# An antibody against the Vibrio Rho-binding antiterminator

Our starting design was an antibody Fv that sat against a largely helical face of the Rho-binding antiterminator from Vibrio.

The target: MVTCSQYDYIELACLFHLPVKLTLKNGLTYSGTAMDTLRNEHQQECIVLKNEQSEHLIETNALLMMEALSSHPHFTLIKFD

The starting Fv: VH: QVQLVQSGAEVKKPGSSVKVSCKASGGTFSNFGISWVRQAPGQGLEWMGWITPEYDSTNYAQKFQGRVIITADESSNTAYMELNSLKSEDTAVYYCAKFDDLFDEERGPPLNMAFDIWGQGTMVTVSS VL: DIVLTQTPLSLPVSLGDQASISCRSSQSRLSSHRRRYAHWYLQKPGQSPKLLIYKVSDRASGVPDRFSGSGSGTDFTLKISRVEAEDLGVYFCSQRFSTSLITFGAGTKLELK

The two are predicted to dock like this:
Amino acid sequence: MVTCSQYDYIELACLFHLPVKLTLKNGLTYSGTAMDTLRNEHQQECIVLKNEQSEHLIETNALLMMEALSSHPHFTLIKFD
Amino acid sequence: QVQLVQSGAEVKKPGSSVKVSCKASGGTFSNFGISWVRQAPGQGLEWMGWITPEYDSTNYAQKFQGRVIITADESSNTAYMELNSLKSEDTAVYYCAKFDDLFDEERGPPLNMAFDIWGQGTMVTVSS
Amino acid sequence: DIVLTQTPLSLPVSLGDQASISCRSSQSRLSSHRRRYAHWYLQKPGQSPKLLIYKVSDRASGVPDRFSGSGSGTDFTLKISRVEAEDLGVYFCSQRFSTSLITFGAGTKLELK
């Protein structure tokens, strides 16, 4: 049996297209819909976050926390190390 | 105990559209996702897309983006797959399949995304 | 594109034989924090596919313990310790690489010699 990691919640958010607020270790924040994960040109895993007319690729290693912006039973706040 | 029953076979002309239904019984429709997978005669399995009805969330394979529309009607426990602009290469058996999207509290979010229950298949023949 | 390569494509056996089927993915990674998961399905003639093994090695309900799955990284294997007549058919592996990318192997036909 494999224990769920904090990073598995990123995939859950993408699977259900959940609206989230991401706070990065550098203090920047982004809000939008979690859409998918992919690797950038440096082979780093990124979350694809979409809002009205922009898409952001945010390296998952740069995340400090992810906050749910909708009501659902899976999480309210995930803190990354 | 969940069962998936699909609509009957269809014969279509190139350029037309088809809409296949998948009715679920033996479970609450909002407790799982529905995926669509096709199989051309003598060929392997090809994933087309899925829907998670509780979240009204759809994901499509890139090959079918723009041609496929997957929807669900929770009141009738039925999912639909519509494929537009049909070509002879779309001749296939179309399956719906259930995947578990429930949260396992001890293990966290679902990690497997395996298709554990399949419909009986719907043959769609596109003849020129 | 990410490809799942199954080998062999045809596997003739006698009843009671051990069988082994390989599934290898191309060298793309989704996440450094997660393990890859392979799933295995059996499609008997005239039937829908049925789930045998999920998450690499977990047997689906009602699947006998002569079926086992293993592997890591890009290489996954399904083994049948003693083939029975009910095991004949086409075996497919699959993996999910993202929410919009699920791939099946081309299939391995397990058939009598």

Structures and outcomes alike were computed, not measured, with each binding change reflecting how a structure predictor rated that variant's interface. Numbering runs sequentially along each chain; residues marked heavy or light are the antibody's, and all others are the target's.

Heavy CDR-H2 covered the target's Leu15, Phe16, His17 and Leu18, while CDR-H3 lay across Asp8, Tyr9 and Leu12. The light chain formed salt bridges to Glu11 and hydrogen bonds to a strand at Asp36. Each step began from the best design so far, which we'll call the baseline.

## The CDR3 loops

The first step, heavy E106Y, left predicted affinity about the same. The glutamate had only grazed the target's Met1, and the tyrosine only grazed Val2. The baseline stayed.

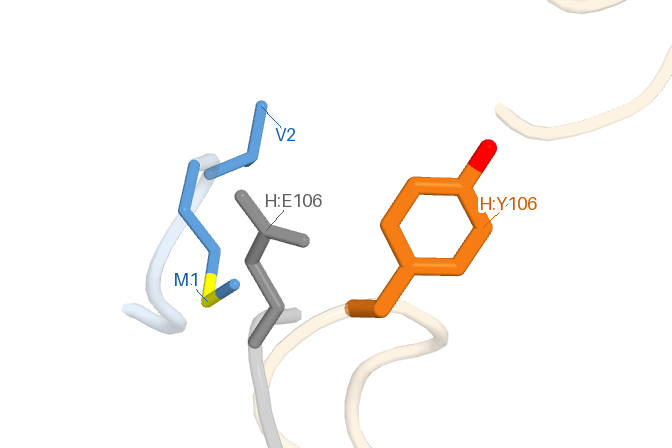
Heavy E106Y, with the old side chain gray, the new one orange, and target Met1 and Val2 blue. Dashes in these pictures mark polar contacts in a single prediction; the text follows the consensus of the predictions, so the two can differ.

With light T99V, predicted binding was far stronger. Threonine had hydrogen-bonded to Asp36 and the Met35 backbone. Valine, with a methyl in place of the hydroxyl, gave up those bonds and nestled against Cys14, Leu15 and Asp36. This spot apparently valued nonpolar packing over hydrogen bonding, and the valine entered the baseline.

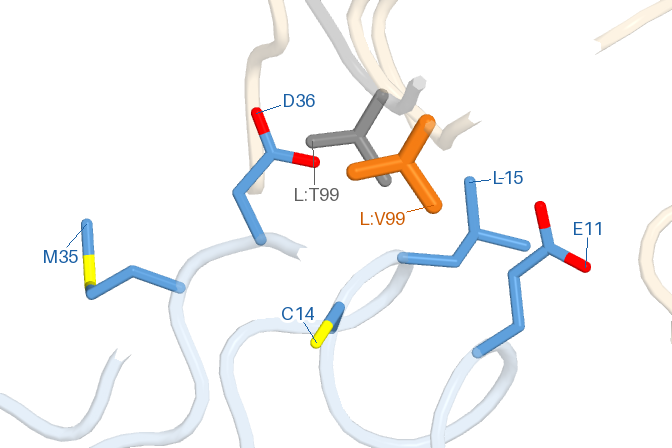
Light T99V among target Cys14, Leu15, Met35 and Asp36.

## CDR-L1 and the surface around Leu15

Heavy S57A and R107S, with light R29L and S31D, ranked about level and were set aside. The alanine lost serine's hydrogen bonds but still rested on Phe16 and His17, while light Asp31 gained a salt bridge to Arg39. The other two positions made little or no contact.

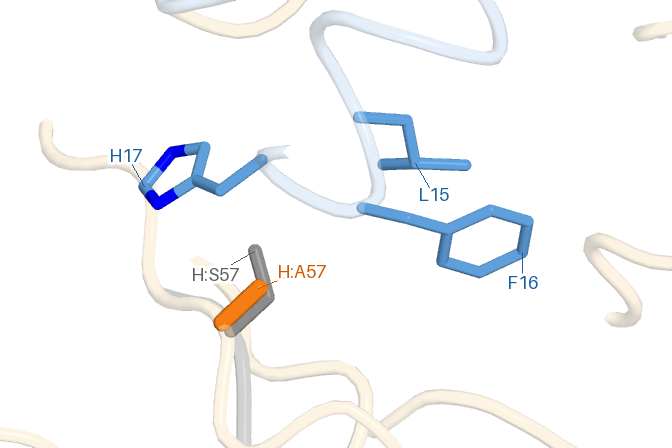
Heavy S57A beside target Leu15, Phe16 and His17.

Light H33K and R35L were expected to leave affinity much as it was, so neither stayed. Lysine preserved histidine's contacts with Ser5 and Tyr7 but lost its hydrogen bond to Asn61, while leucine settled against Val2.

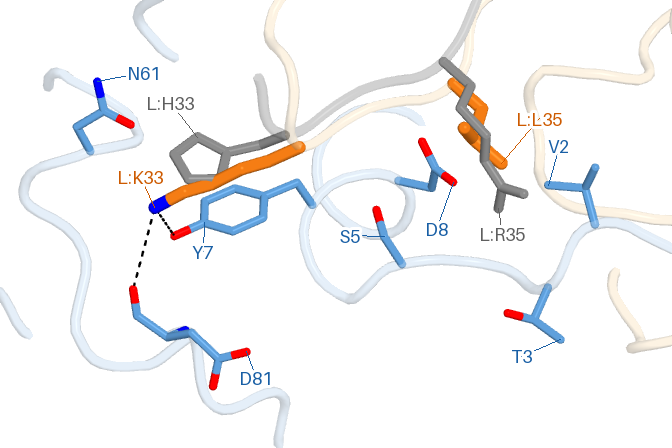
Light H33K and R35L near target Val2, Ser5, Tyr7 and Asn61.

Pairing light S31N with light V99H made predicted affinity decrease sharply, and both were dropped. Contacts did form: the asparagine hydrogen-bonded to Glu45, and the histidine to Glu11 and Asp36. But heavy Asn59 lost its bond to the Leu15 backbone. A bulky polar ring may have suited the valine's site poorly, though this step didn't isolate it.

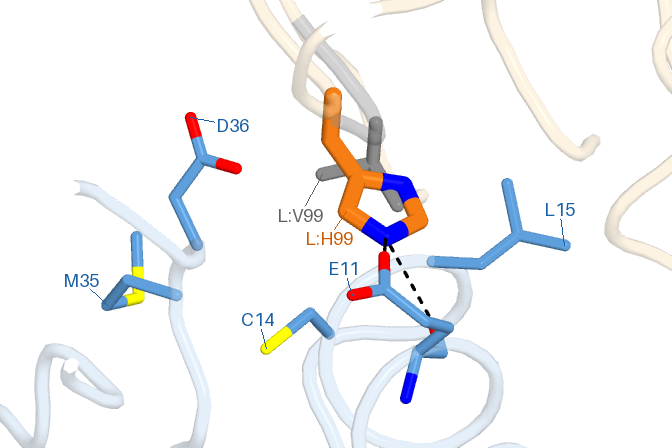
Light V99H among target Glu11, Cys14, Leu15 and Asp36.

Next came heavy Y55F, N59F and E106M with light S98L, which ranked far worse and were discarded. Three of these removed groups that had hydrogen-bonded to the target: heavy Tyr55 to His74, heavy Asn59 to Leu15 and His17, and light Ser98 to Asp36. Those losses may have mattered, but the variant could not be placed reliably, so its contacts were unknown.

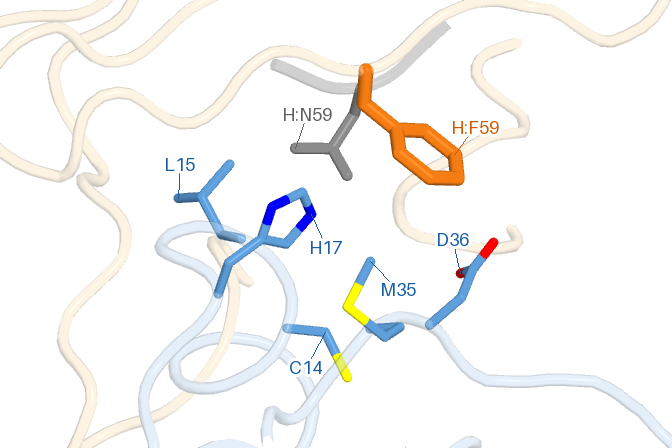
Heavy N59F, with the variant overlaid on the earlier design's pose, near target Leu15 and His17.

The design carrying heavy D101Y and light R34V was predicted to bind more tightly and became the baseline. Aspartate had touched Phe16, whereas tyrosine covered both Leu15 and Phe16, plausibly a better match for that hydrophobic patch. The valine surrendered arginine's salt bridges to Glu11 and Glu45 and found no stable partner at this step. We can't divide the credit between them.

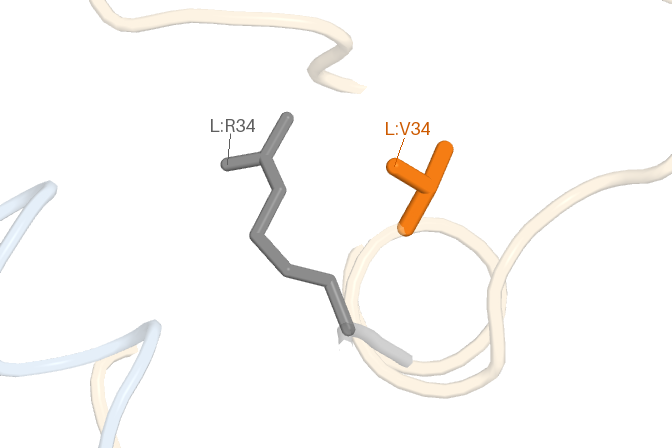
Light R34V, with the old binder overlaid on the new pose and no target residue near enough to draw.

## The heavy loops over Phe16 and His17

Heavy S57N with light S28T was expected to reduce affinity and was left behind. The asparagine added hydrogen bonds to His17 and the Phe16 backbone, while the threonine lost a glancing contact with Arg39. Light Arg29 also came close to Arg39, so repulsion between like charges may have contributed.

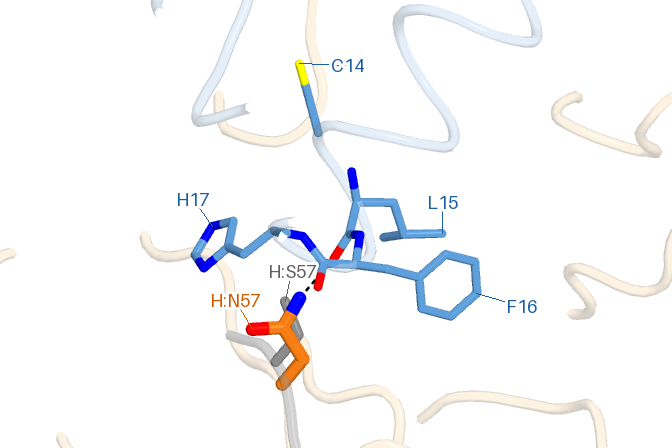
Heavy S57N beside target Leu15, Phe16 and His17.

When heavy S57A, E105P and P109F were combined with light D58E, predicted affinity increased, and all four joined the baseline. Alanine lay against Phe16 and His17, without serine's bond to Leu15. The new proline brushed Tyr9, the phenylalanine lost the old proline's packing against Asp8 and Tyr9, and light Glu58 stayed off the target. These contacts didn't explain the gain.

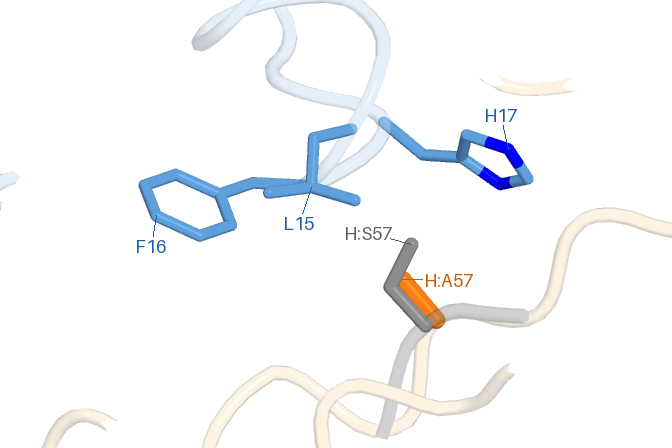
Heavy S57A with target Leu15, Phe16 and His17.

Heavy Y55R and P110L, together with light R96L and F97L, gave far weaker predicted binding and were rejected. Heavy Tyr55 had spanned Phe16, Leu18 and His72; arginine kept only Phe16. None of the three leucines held a contact. Two replaced marginal residues, but the third removed light Arg96's salt bridge to Glu11, a plausible but unproven cause.

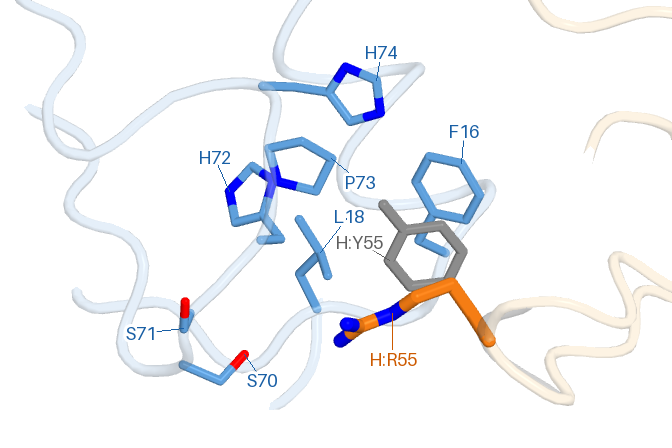
Heavy Y55R near target Phe16, Leu18 and His72.

A single substitution, heavy T52W, ranked worse, so the threonine stayed. It had fitted against both Leu15 and Phe16, whereas tryptophan reached only Phe16, and heavy Tyr101 lost Leu15 as well. The large ring probably disturbed a close fit.

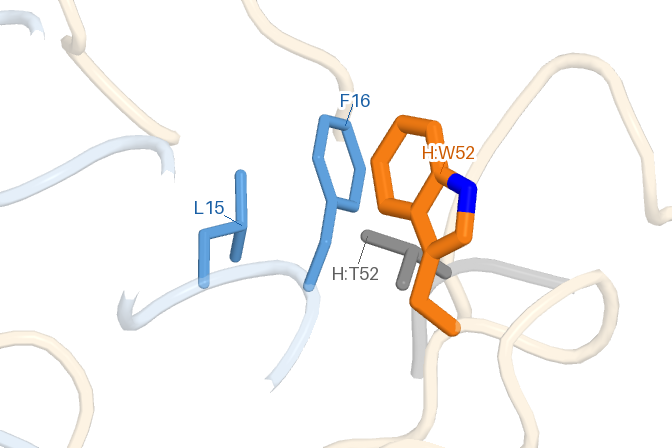
Heavy T52W beside target Leu15 and Phe16.

With heavy T52M and light V99N, the antibody was predicted to bind more weakly, and the baseline held. Methionine kept Leu15 but lost Phe16. Asparagine kept Leu15 too, but traded packing against Cys14 and Asp36 for a backbone hydrogen bond to Asp36. Either loss of packing could have been responsible.

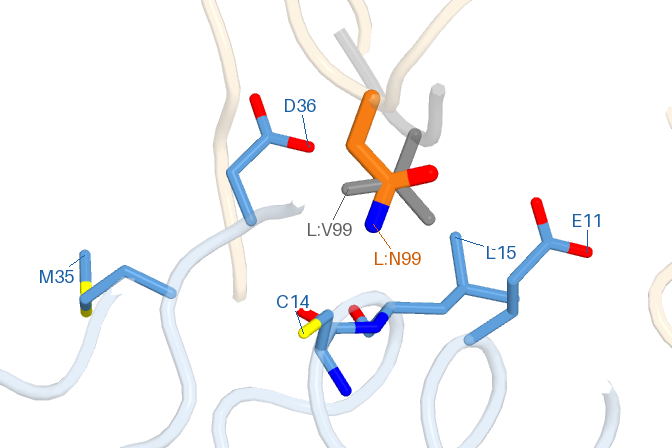
Light V99N among target Cys14, Leu15 and Asp36.

Heavy N59D plus light S31N made little difference to predicted affinity and went no further. Aspartate retained the hydrogen bond to His17 but, lacking asparagine's donor group, lost the one to the Leu15 backbone. Light Asn31, like the serine, merely skimmed Arg39 and Glu45.

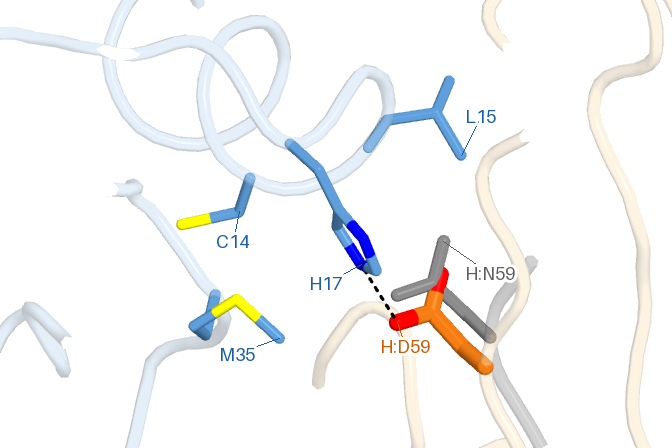
Heavy N59D near target Leu15 and His17.

## CDR-H2 and the CDR-H3 edge by Asp8

Heavy Y55N, P110S and L111M with light S31G ranked about the same and weren't adopted. Asparagine gave up Leu18 and His72 but hydrogen-bonded to the Phe16 backbone. Methionine lost leucine's hold on Asp8 and Leu12, perhaps offset by heavy Phe109 reaching Asp8. The other two positions remained peripheral.

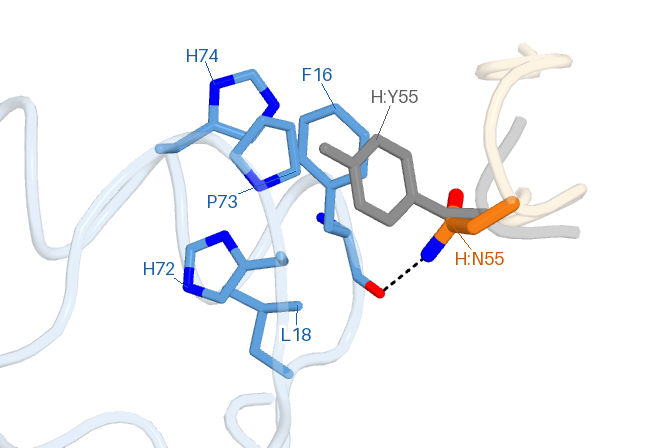
Heavy Y55N near target Phe16, Leu18 and His72.

For heavy Y55R, Y101F and P110T with light R35I, predicted binding was essentially unchanged, and the baseline stood. The new arginine touched Phe16 and bonded to the Ser71 backbone, threonine grazed Asp8, and isoleucine maintained the Cys4 contact. Phenylalanine still covered Leu15 and Phe16, suggesting that the hydroxyl of heavy Tyr101 was dispensable. Heavy Y55R alone now seemed an unlikely explanation for the earlier steep drop.

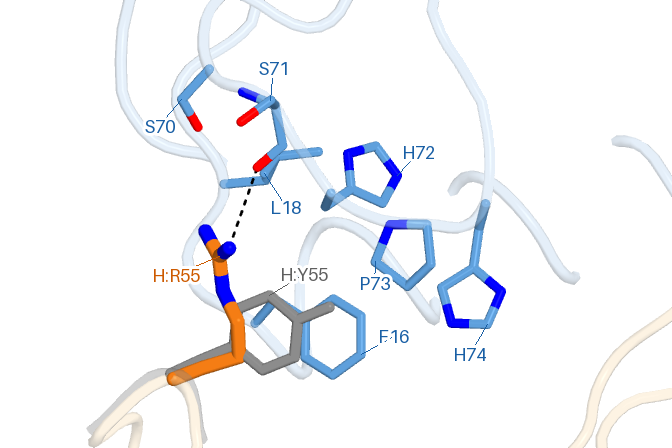
Heavy Y55R with target Phe16, Leu18, Ser71 and His72.

Heavy P110V and light S28R also ranked level with the baseline and weren't kept. Valine, like proline, hardly reached Asp8, and arginine lost serine's faint contact with Arg39.

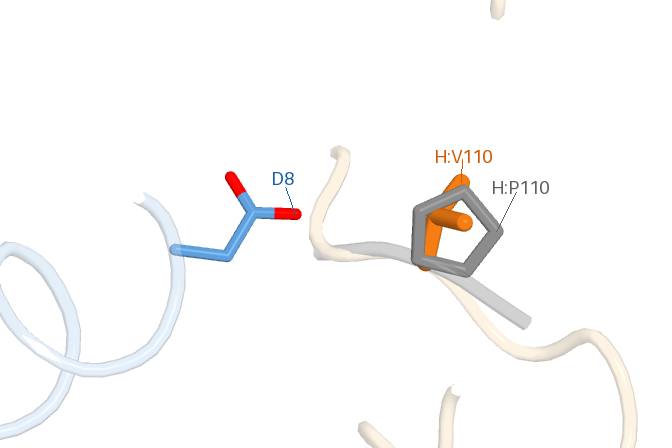
Heavy P110V beside target Asp8.

Heavy T52L, A57G and L111I with light S28T were expected to reduce affinity greatly and were turned down. Leucine still met Leu15 and Phe16, but glycine lost Phe16 and His17, isoleucine lost Asp8 and Leu12, and threonine made no lasting contact. Heavy Asn59 and Met113 also let go of Leu15. The losses may have added up.

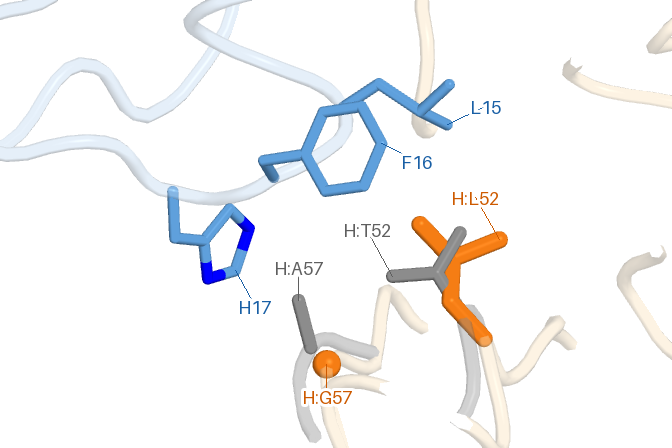
Heavy T52L and A57G near target Leu15, Phe16 and His17.

## The whole interface

The best design carried heavy S57A, D101Y, E105P and P109F, with light R34V, D58E and T99V. It ranked far better than the start and had a confidently predicted interface, in which light Val34 now rested against Tyr7 and Glu45.

Its sequence: VH: QVQLVQSGAEVKKPGSSVKVSCKASGGTFSNFGISWVRQAPGQGLEWMGWITPEYDATNYAQKFQGRVIITADESSNTAYMELNSLKSEDTAVYYCAKFDYLFDPERGFPLNMAFDIWGQGTMVTVSS VL: DIVLTQTPLSLPVSLGDQASISCRSSQSRLSSHVRRYAHWYLQKPGQSPKLLIYKVSERASGVPDRFSGSGSGTDFTLKISRVEAEDLGVYFCSQRFSVSLITFGAGTKLELK

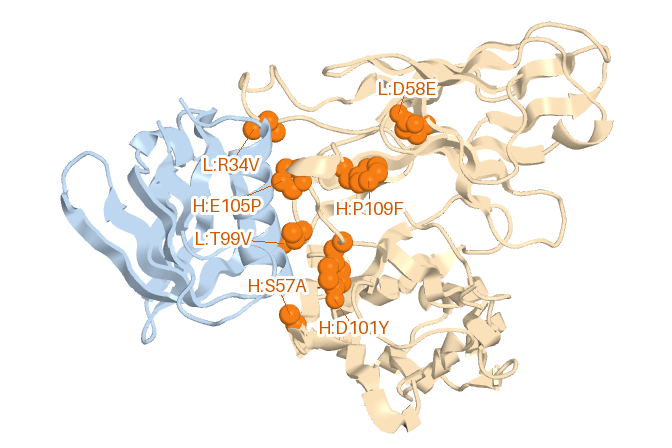
The final complex, with the target pale blue, the antibody pale orange, and side chains that differ from the start as orange spheres.

So what did this target want? The predictions favored close packing around its Cys14, Leu15 and Phe16. The clearest preference was for small, nonpolar valine at light 99, the only gain isolated by a single substitution. Around it, the favored arrangement had aromatic rings at heavy 50 and 101, compact threonine at heavy 52, and alanine or serine at heavy 57. It also retained polar partners: light Arg96 for Glu11, light Ser98 and Ser100 for Asp36, and a hydrogen-bonding side chain at heavy 59 for His17. Heavy 55 and 110 tolerated more variety.

The predictions argued against bulk at heavy 52 and polar residues at light 99 and, less certainly, against replacing those polar partners with hydrophobic side chains. Extra hydrogen bonds were no dependable guide; snug coverage of the hydrophobic patch was a better one.